Designing a minibinder for MraZ

The target is the transcriptional regulator MraZ from Sphingobacterium, or possibly one domain of it.

Target sequence: MTQLIGEFECKLDAKGRMVLPAALKRQMPHVERDGLVVNRGFEKHLVFYPREEWDLMTAKLAKLNQFDPKVRAFVRAFTRGASELTLDAAGRVLLPKSLLEFAGITTELVLACQFNKIEVWSKQGYDDLMGDGGIEDISALAAEVMGDIDFGM

Starting binder: GPPPPDQRYLVRFWYRDYDSREWVYMDLETLATSEADVRELIDLVLPPYGPNAPRIEEIVNLDELEAAQ

This is the structural model for those sequences.
């Protein structure tokens, strides 16, 4: 499996296109030929998959018993809304509007590599995740820390 | 030599449903060459780490189980 490394700030143009960072392209030697697949993440972010990674995933999903309705629902949940991205001559990809709206991305975004995938966050969403975390993360951290330091609350 | 043949595996696990956001129990059957191959499938489809990562309860090689009976 390809191990992708890095964190990249990017901007969308008025049409919803972004330039794929050169350092990230170098880690995906076939991306100009084969492109990417983009889909929803579990949270309010998107995920870019290199095409070969997406193809590996779907080949493994094909080994599931597709006659089982639970399996079909499971596979559909993973594959629903996925879109192919092709780099243009300027090295840009066009992100579908519905996915941008799902992830709350308007202009600034962060590409955060996670093993063989790339998470795509709005800049604000990423800052919230990394700075003070989510409300749940803040609460869980505070409870853990406060457990070590008795506040008497 | 040739790759190991596929065998039938049953995997039982909990996962976070993307739509409902609730923990859902799932049992599914898949062809796989090993328990590690089954785990790789789960990790490819679902978040492999963090609070929403799936919780695998067991992986059973059905062909081996049936042969032992």
């Amino acid at each position: 499996m390809t191990q992708l490394i890095g964190e990249f700030e990017c901007k969308l143009d008025a049409k919803g296109r972004m330039v794929l960072p050169a350092a990230l392209k170098r880690q995906m030697p076939h991306v100009e030929r084969d492109g990417l697949v983009v889909n929803r993440g579990f949270e309010k972010h998107l995920v870019f998959y290199p095409r070969e990674e997406w193809d590996l995933m779907t080949a493994k999903l094909a080994k599931l018993n597709q006659f089982d309705p639970k399996v079909r629902a499971f596979v559909r949940a993973f594959t629903r809304g996925a879109s192919e991205l092709t780099l243009d001559a300027a090295g840009r990809v066009l992100l579908p509007k519905s996915l941008l709206e799902f992830a709350g991305i308007t202009t600034e975004l962060v590409l955060a590599c996670q093993f063989n995938k790339i998470e795509v966050w709005s800049k604000q969403g990423y800052d919230d995740l990394m700075g003070d975390g989510g409300i749940e993360d803040i609460s869980a951290l505070a409870a853990e820390v406060m457990g070590d330091i008795d506040f008497g609350m | 030599g040739p790759p190991p043949p596929d065998q039938r595996y049953l995997v039982r696990f909990w996962y976070r449903d993307y739509d409902s956001r609730e923990w859902v129990y799932m049992d599914l059957e898949t062809l796989a060459t090993s328990e590690a191959d089954v785990r790789e499938l789960i990790d490819l489809v679902l978040p492999p780490y963090g609070p929403n990562a799936p919780r695998i309860e067991e992986i059973v090689n059905l062909d081996e189980l049936e042969a032992a009976q």

Every structure and every effect on binding described here is computed, not measured.

Round 1. What do D6L, R21Q and L28F do to the starting binder? Result: predicted affinity is lower, and the start remains the running best. Originally, binder D6 and R21 form salt bridges with target K63 and E43, while binder L28 rests against target L64, V71 and F74. The variant cannot be placed reliably, so the loss of those charge pairs is only a plausible cause.

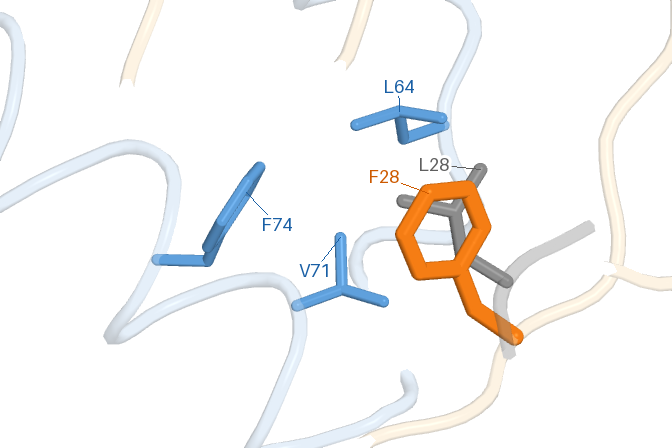
L28F beside target L64, V71 and F74, with the old side chain gray, the new one orange and target residues blue. Throughout, dashed lines are the polar contacts of just the one model drawn; a bond that most other predictions lack is treated as absent in the text.

Round 2. What about L44M, in the binder's helix? Result: predicted affinity is higher, making this the running best. Methionine keeps leucine's contacts with target M57 and K60 and adds L56, though a backbone hydrogen bond to target K117 goes. Its longer, flexible chain probably covers more of the target helix.

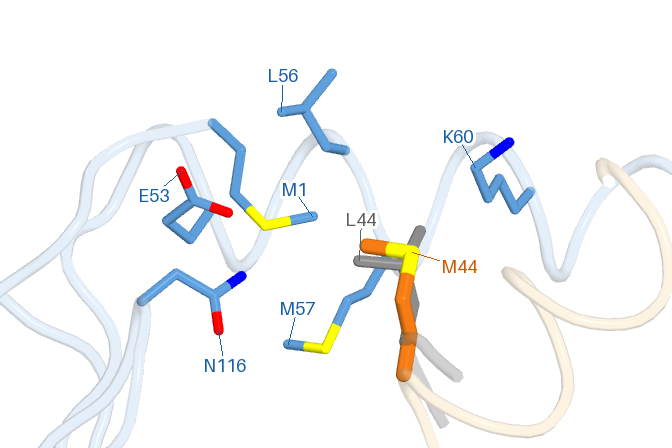
L44M among target residues including L56, M57 and K60.

Round 3. How does the binder fare with D17P in its first strand and E40K and L41W in its helix? Result: lower predicted affinity. Binder K40 gives up glutamate's salt bridge to target K60. Binder W41 retains contact with target K60, L61 and L64 and adds M57, but the pose shifts. Binder position 17 only grazes target F42 either way. The reversed charge, the extra bulk or a proline straining the strand could each contribute.

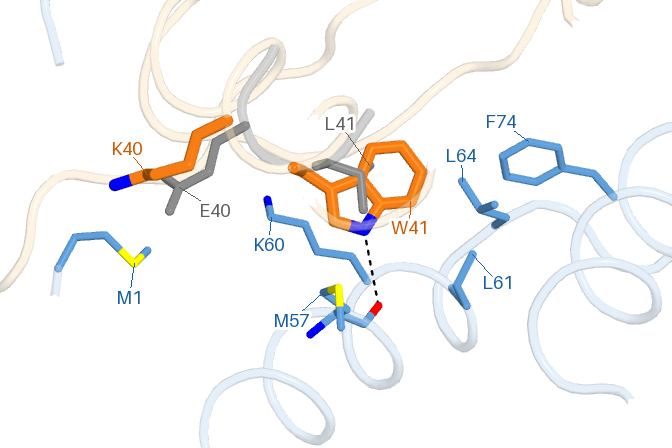
L41W and E40K near target M57, K60, L61 and L64, with the old binder laid onto the new pose.

Round 4. What happens with L28W and E29Q in the second strand, plus M44F? Result: predicted affinity is higher, and all three enter the running best. Binder F44 leaves target L56 and K60 to settle among Y49, E53, W54, M57, F78 and N116, and its backbone bonds to target K117. This aromatic-rich pocket plausibly suits a ring. Binder W28 keeps target L64 and F74 but loses V71, while binder Q29 engages target N65 more fully. The gain cannot be assigned to any one change.

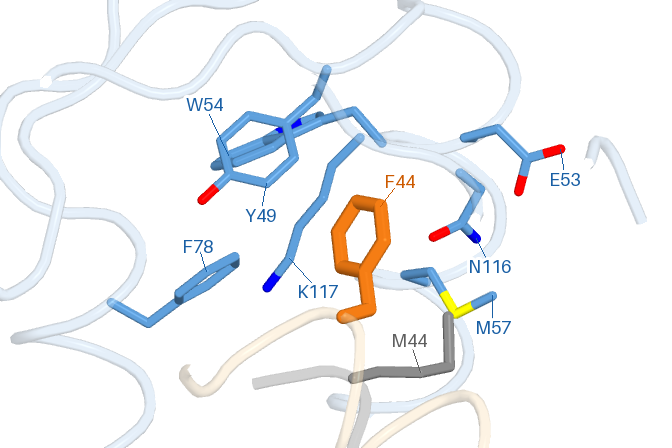
M44F with target Y49, E53, W54, M57, F78, N116 and K117.

Round 5. What if R21Q accompanies the reversions W28L and Q29E? Result: predicted affinity is far lower. Binder Q21, in the second strand, still holds target F42 but lacks the salt bridge to E43. Binder L28 loses target F74, and binder E29 no longer bonds to target N65. Keeping binder F44 apparently cannot make up for weaker contacts along this strand.

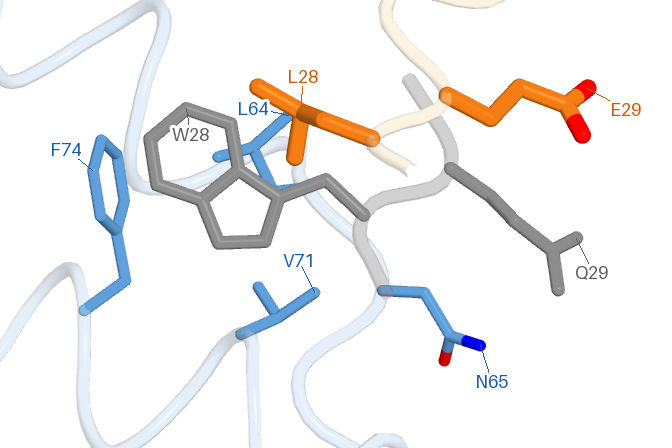
W28L and Q29E beside target L64, N65, V71 and F74.

Round 6. How does the loop change N52M play out? Result: much lower predicted affinity. Binder N52 lies against target F42 and hydrogen bonds to E43. Methionine's side chain cannot donate that bond, a likely cost, although the variant's placement is too uncertain to confirm it.

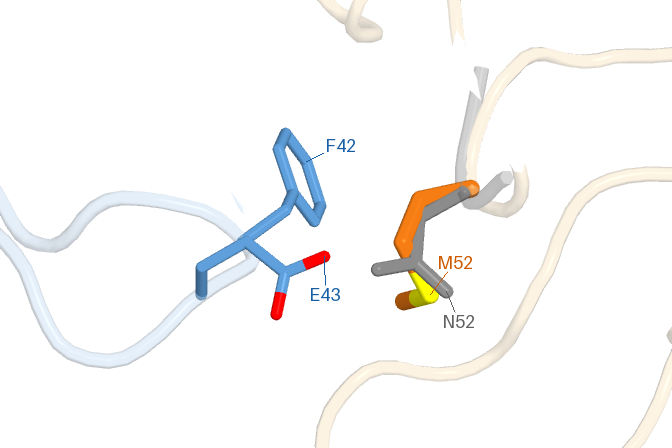
N52M next to target F42 and E43.

Round 7. What follows from R21Q, Q29E and F44L together? Result: predicted affinity falls far below the running best. The pose moves, and binder Q21 has no lasting contact. Binder E29 keeps only its backbone pairing with target N65. Binder L44 meets target M57 and K60 in place of the aromatic pocket, so several footholds seem to weaken at once.

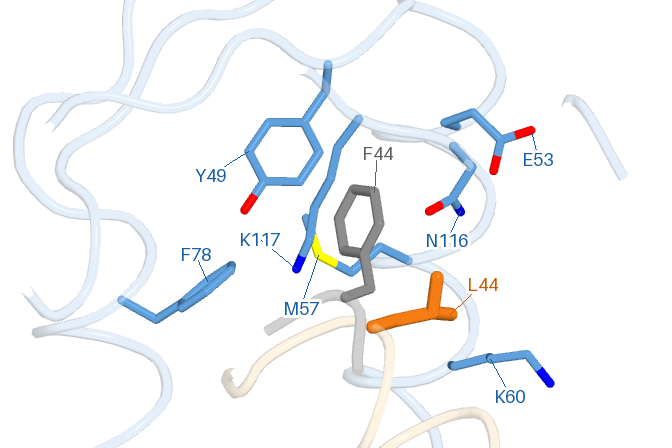
F44L with target residues including Y49, M57, K60 and F78.

Round 8. What does Q29H do alone? Result: predicted affinity is about the same, and Q29 stays. Histidine reproduces glutamine's contacts with target N65. The hydrogen bonds there use the binder's backbone, which may explain the tolerance.

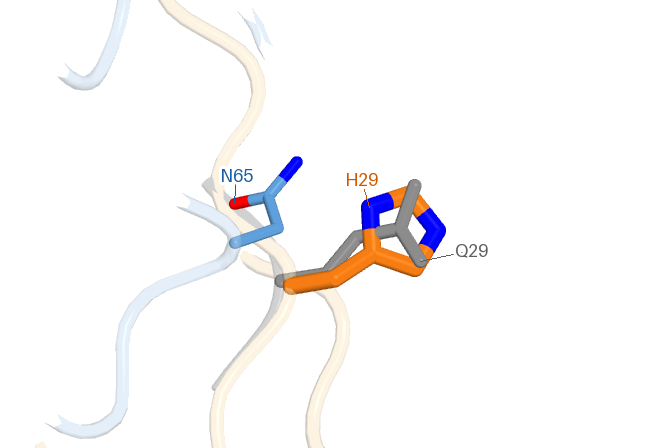
Q29H beside target N65.

Round 9. And D43N, which removes a charge from the binder's helix? Result: essentially unchanged predicted affinity, so D43 remains. Both residues touch target F115 and bond to target K117 through their backbone, suggesting that the charge adds little.

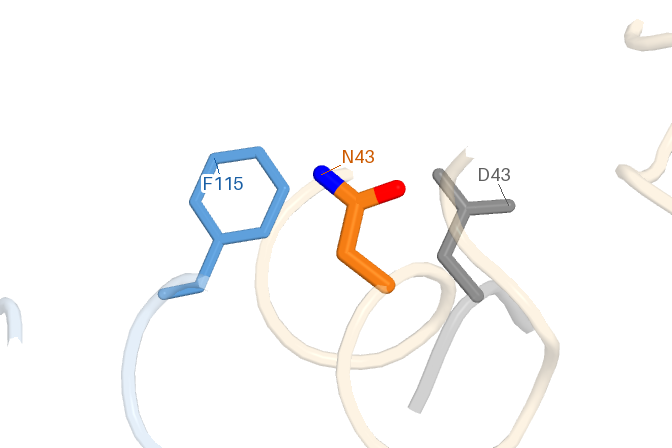
D43N beside target F115.

Round 10. Where do R21E, T30V and F44L lead? Result: predicted affinity is lower. In a shifted pose, binder E21 loses target F42 and E43, the latter now sharing its charge. Binder V30, in the second strand, lacks threonine's hydrogen bond to the backbone of target K63. Binder L44 retains part of the pocket but misses target W54 and F78. Any of these losses could matter.

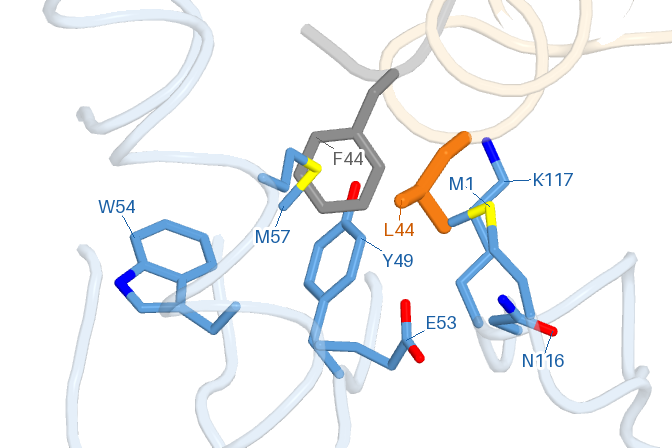
F44L among target residues including Y49, W54, M57 and N116.

Round 11. How about R21D and F44L with the helix change V45I? Result: this combination has far lower predicted affinity. Binder I45 adds target F42 and M57 to valine's partners L61, F74 and F78. However, binder D21 loses arginine's contacts, and the side chain of binder L44 rests only on target M57. Those losses probably outweigh any benefit from isoleucine.

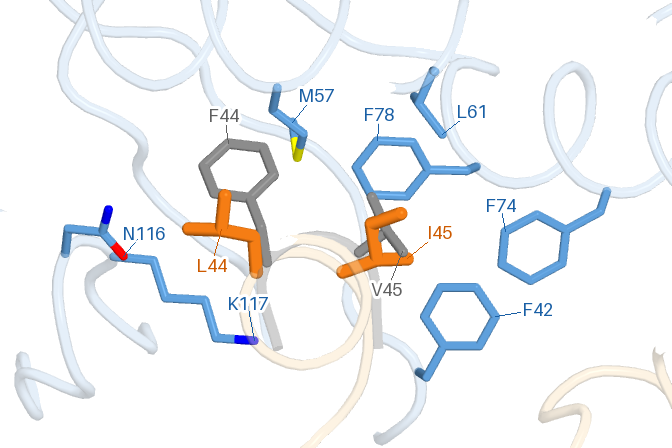
F44L and V45I with target residues including F42, M57, L61, F74 and F78.

Round 12. What is the effect of L46E, in the loop after the helix? Result: predicted affinity is much lower. Binder L46 leans on target F74 and bonds through its backbone to target K117. No dependable pose emerges for glutamate, but burying a charge beside a phenyl ring is likely to be costly.

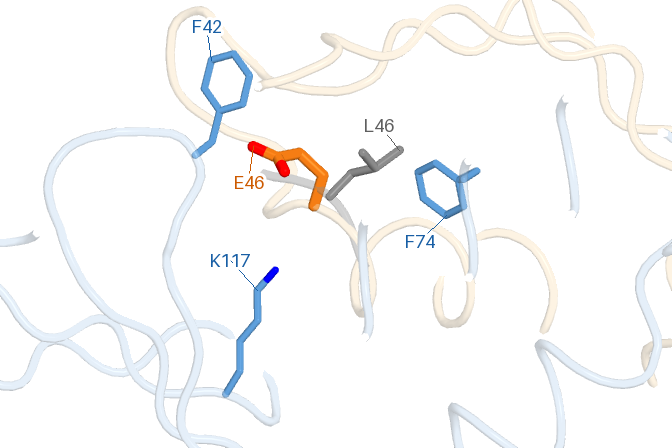
L46E near target F42, F74 and K117, with the variant laid onto the earlier design's pose.

Round 13. What comes of shortening a second-strand side chain with L31A? Result: predicted affinity holds about level, and L31 is retained. Leucine and alanine both merely brush target K63, so there seems little to lose.

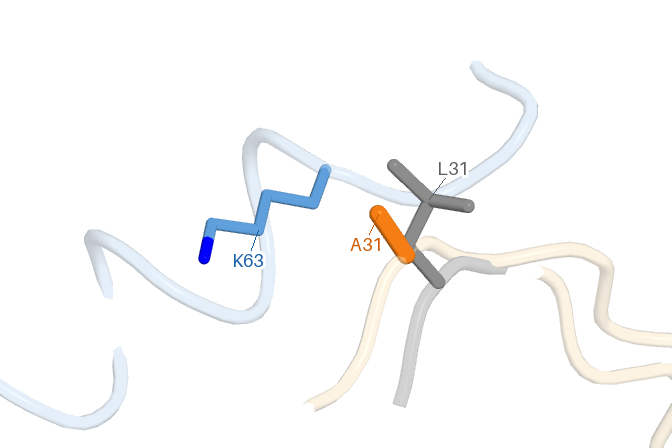
L31A beside target K63.

Round 14. How do the strand changes R16N, R21V and L31I fare? Result: far lower predicted affinity, with no trustworthy placement. In the running best, both binder arginines lie against target F42, and R21 also pairs with target E43. Their removal is a likelier cause than L31I, since that position tolerates alanine.

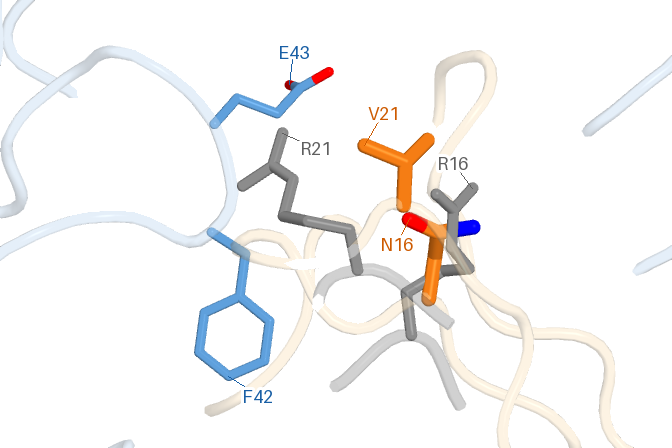
R21V and R16N near target F42 and E43.

Round 15. What does D6Y do in the binder's opening loop? Result: predicted affinity comes out lower. Tyrosine still touches target K63 but cannot form aspartate's salt bridge. As this is the only change, it suggests that the charge pair is worth more than simple contact.

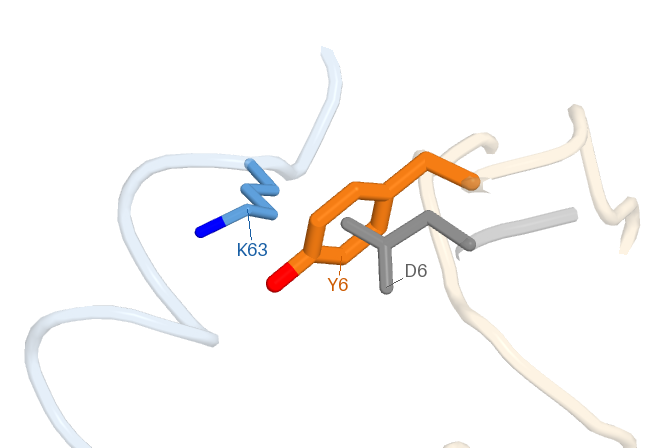
D6Y beside target K63.

Round 16. What about the loop change Y18Q with Q29L and D43Q? Result: higher predicted affinity, and this becomes the running best. Binder Q18 keeps tyrosine's contact with target F42 and adds a hydrogen bond to the backbone of target G41. Binder L29 preserves the contacts with target N65, as binder Q43 does with target F115 and K117. The new bond is a possible explanation, but Y18Q is not tested alone.

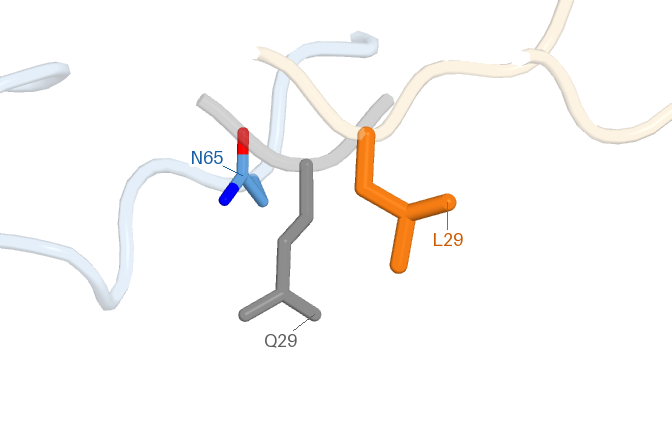
Q29L beside target N65.

Round 17. What do R21A, T30Q and V45Y bring? Result: predicted affinity is far lower. Binder A21 loses target F42 and E43, and binder Q30 loses the bond to the backbone of target K63. Binder Y45 reaches target W54 and M57 but abandons F74. Backbone pairing with target N65 also disappears, suggesting that the second strand is less well seated.

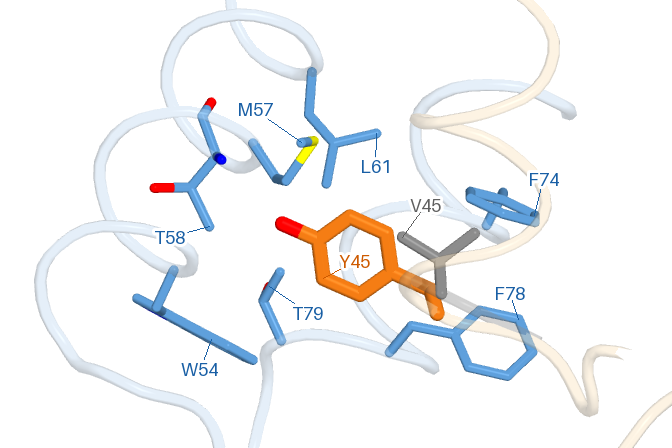
V45Y among target residues including W54, M57, L61, F74 and F78.

Round 18. How does L46M compare with the running best? Result: its predicted affinity is lower. Methionine keeps both the contact with target F74 and the backbone bond to target K117, so the contacts leave this difference unexplained.

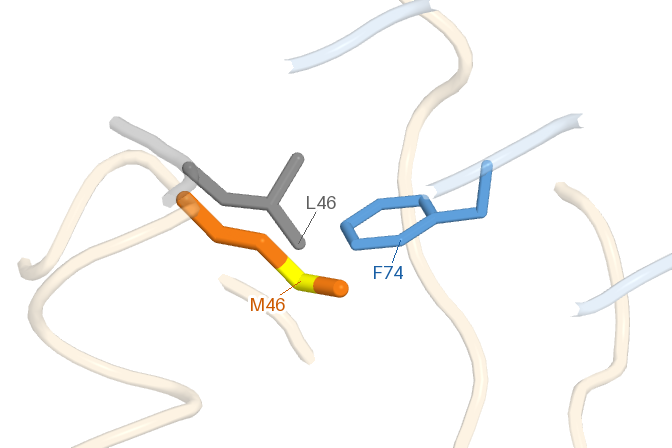
L46M beside target F74.

Round 19. What happens when R16F, Q18F and the loop change P47W add aromatic rings? Result: much lower predicted affinity. All three replaced residues touch target F42, and binder Q18 also bonds to target G41. Large rings may crowd this spot, though the variant's pose is too uncertain to tell.

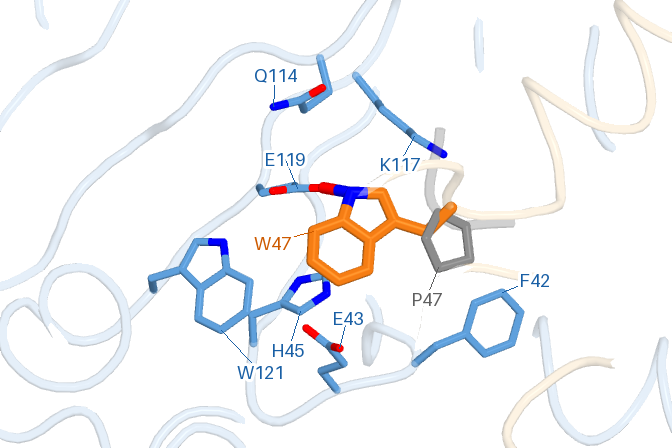
P47W with target residues including F42, E43, Q114 and K117.

The best design overall comes from round 16. It carries Y18Q, L28W, E29L, D43Q and L44F relative to the start, with far higher predicted affinity and a confidently modelled interface.

Final binder: GPPPPDQRYLVRFWYRDQDSREWVYMDWLTLATSEADVRELIQFVLPPYGPNAPRIEEIVNLDELEAAQ

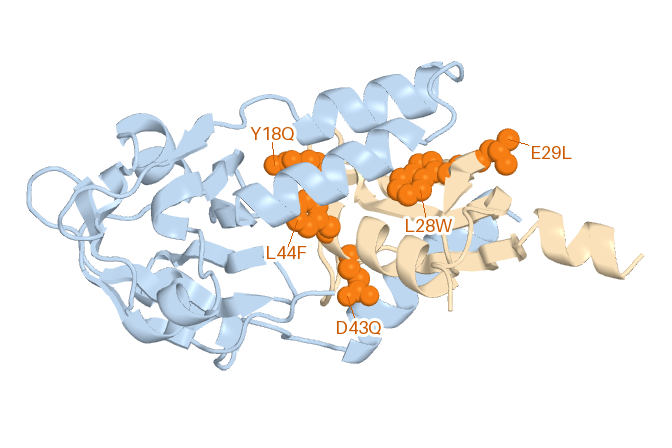
The whole final complex, with the target pale blue, the binder pale orange and side chains that differ from the start as orange spheres.

What does MraZ want from a binder? The predictions favor a hydrophobic center. At binder position 44, methionine improves on leucine, and the best designs place phenylalanine among target Y49, W54, M57 and F78. Around it, binder W28, L41, V45 and L46 cover target L61, L64 and F74. Leucine is preferred at 46 over methionine and especially over glutamate.

Around that center, they favor specific polar partners: binder D6 for target K63, binder N52 and R21 for target E43, and binder Q18 for the backbone of target G41. Single changes support D6 and N52. Every variant lacking R21 has lower predicted affinity, though each carries other changes too. The best design also keeps acidic D37 and E40 facing target K60, and T30 bonded to the backbone of target K63.

Binder positions 29 and 43, which hydrogen bond through their backbone, accept several side chains, and position 31 tolerates alanine. The predictions argue against giving up the charge pairs or putting a charge beside target F74 and, more tentatively, against crowding target F42 with large rings.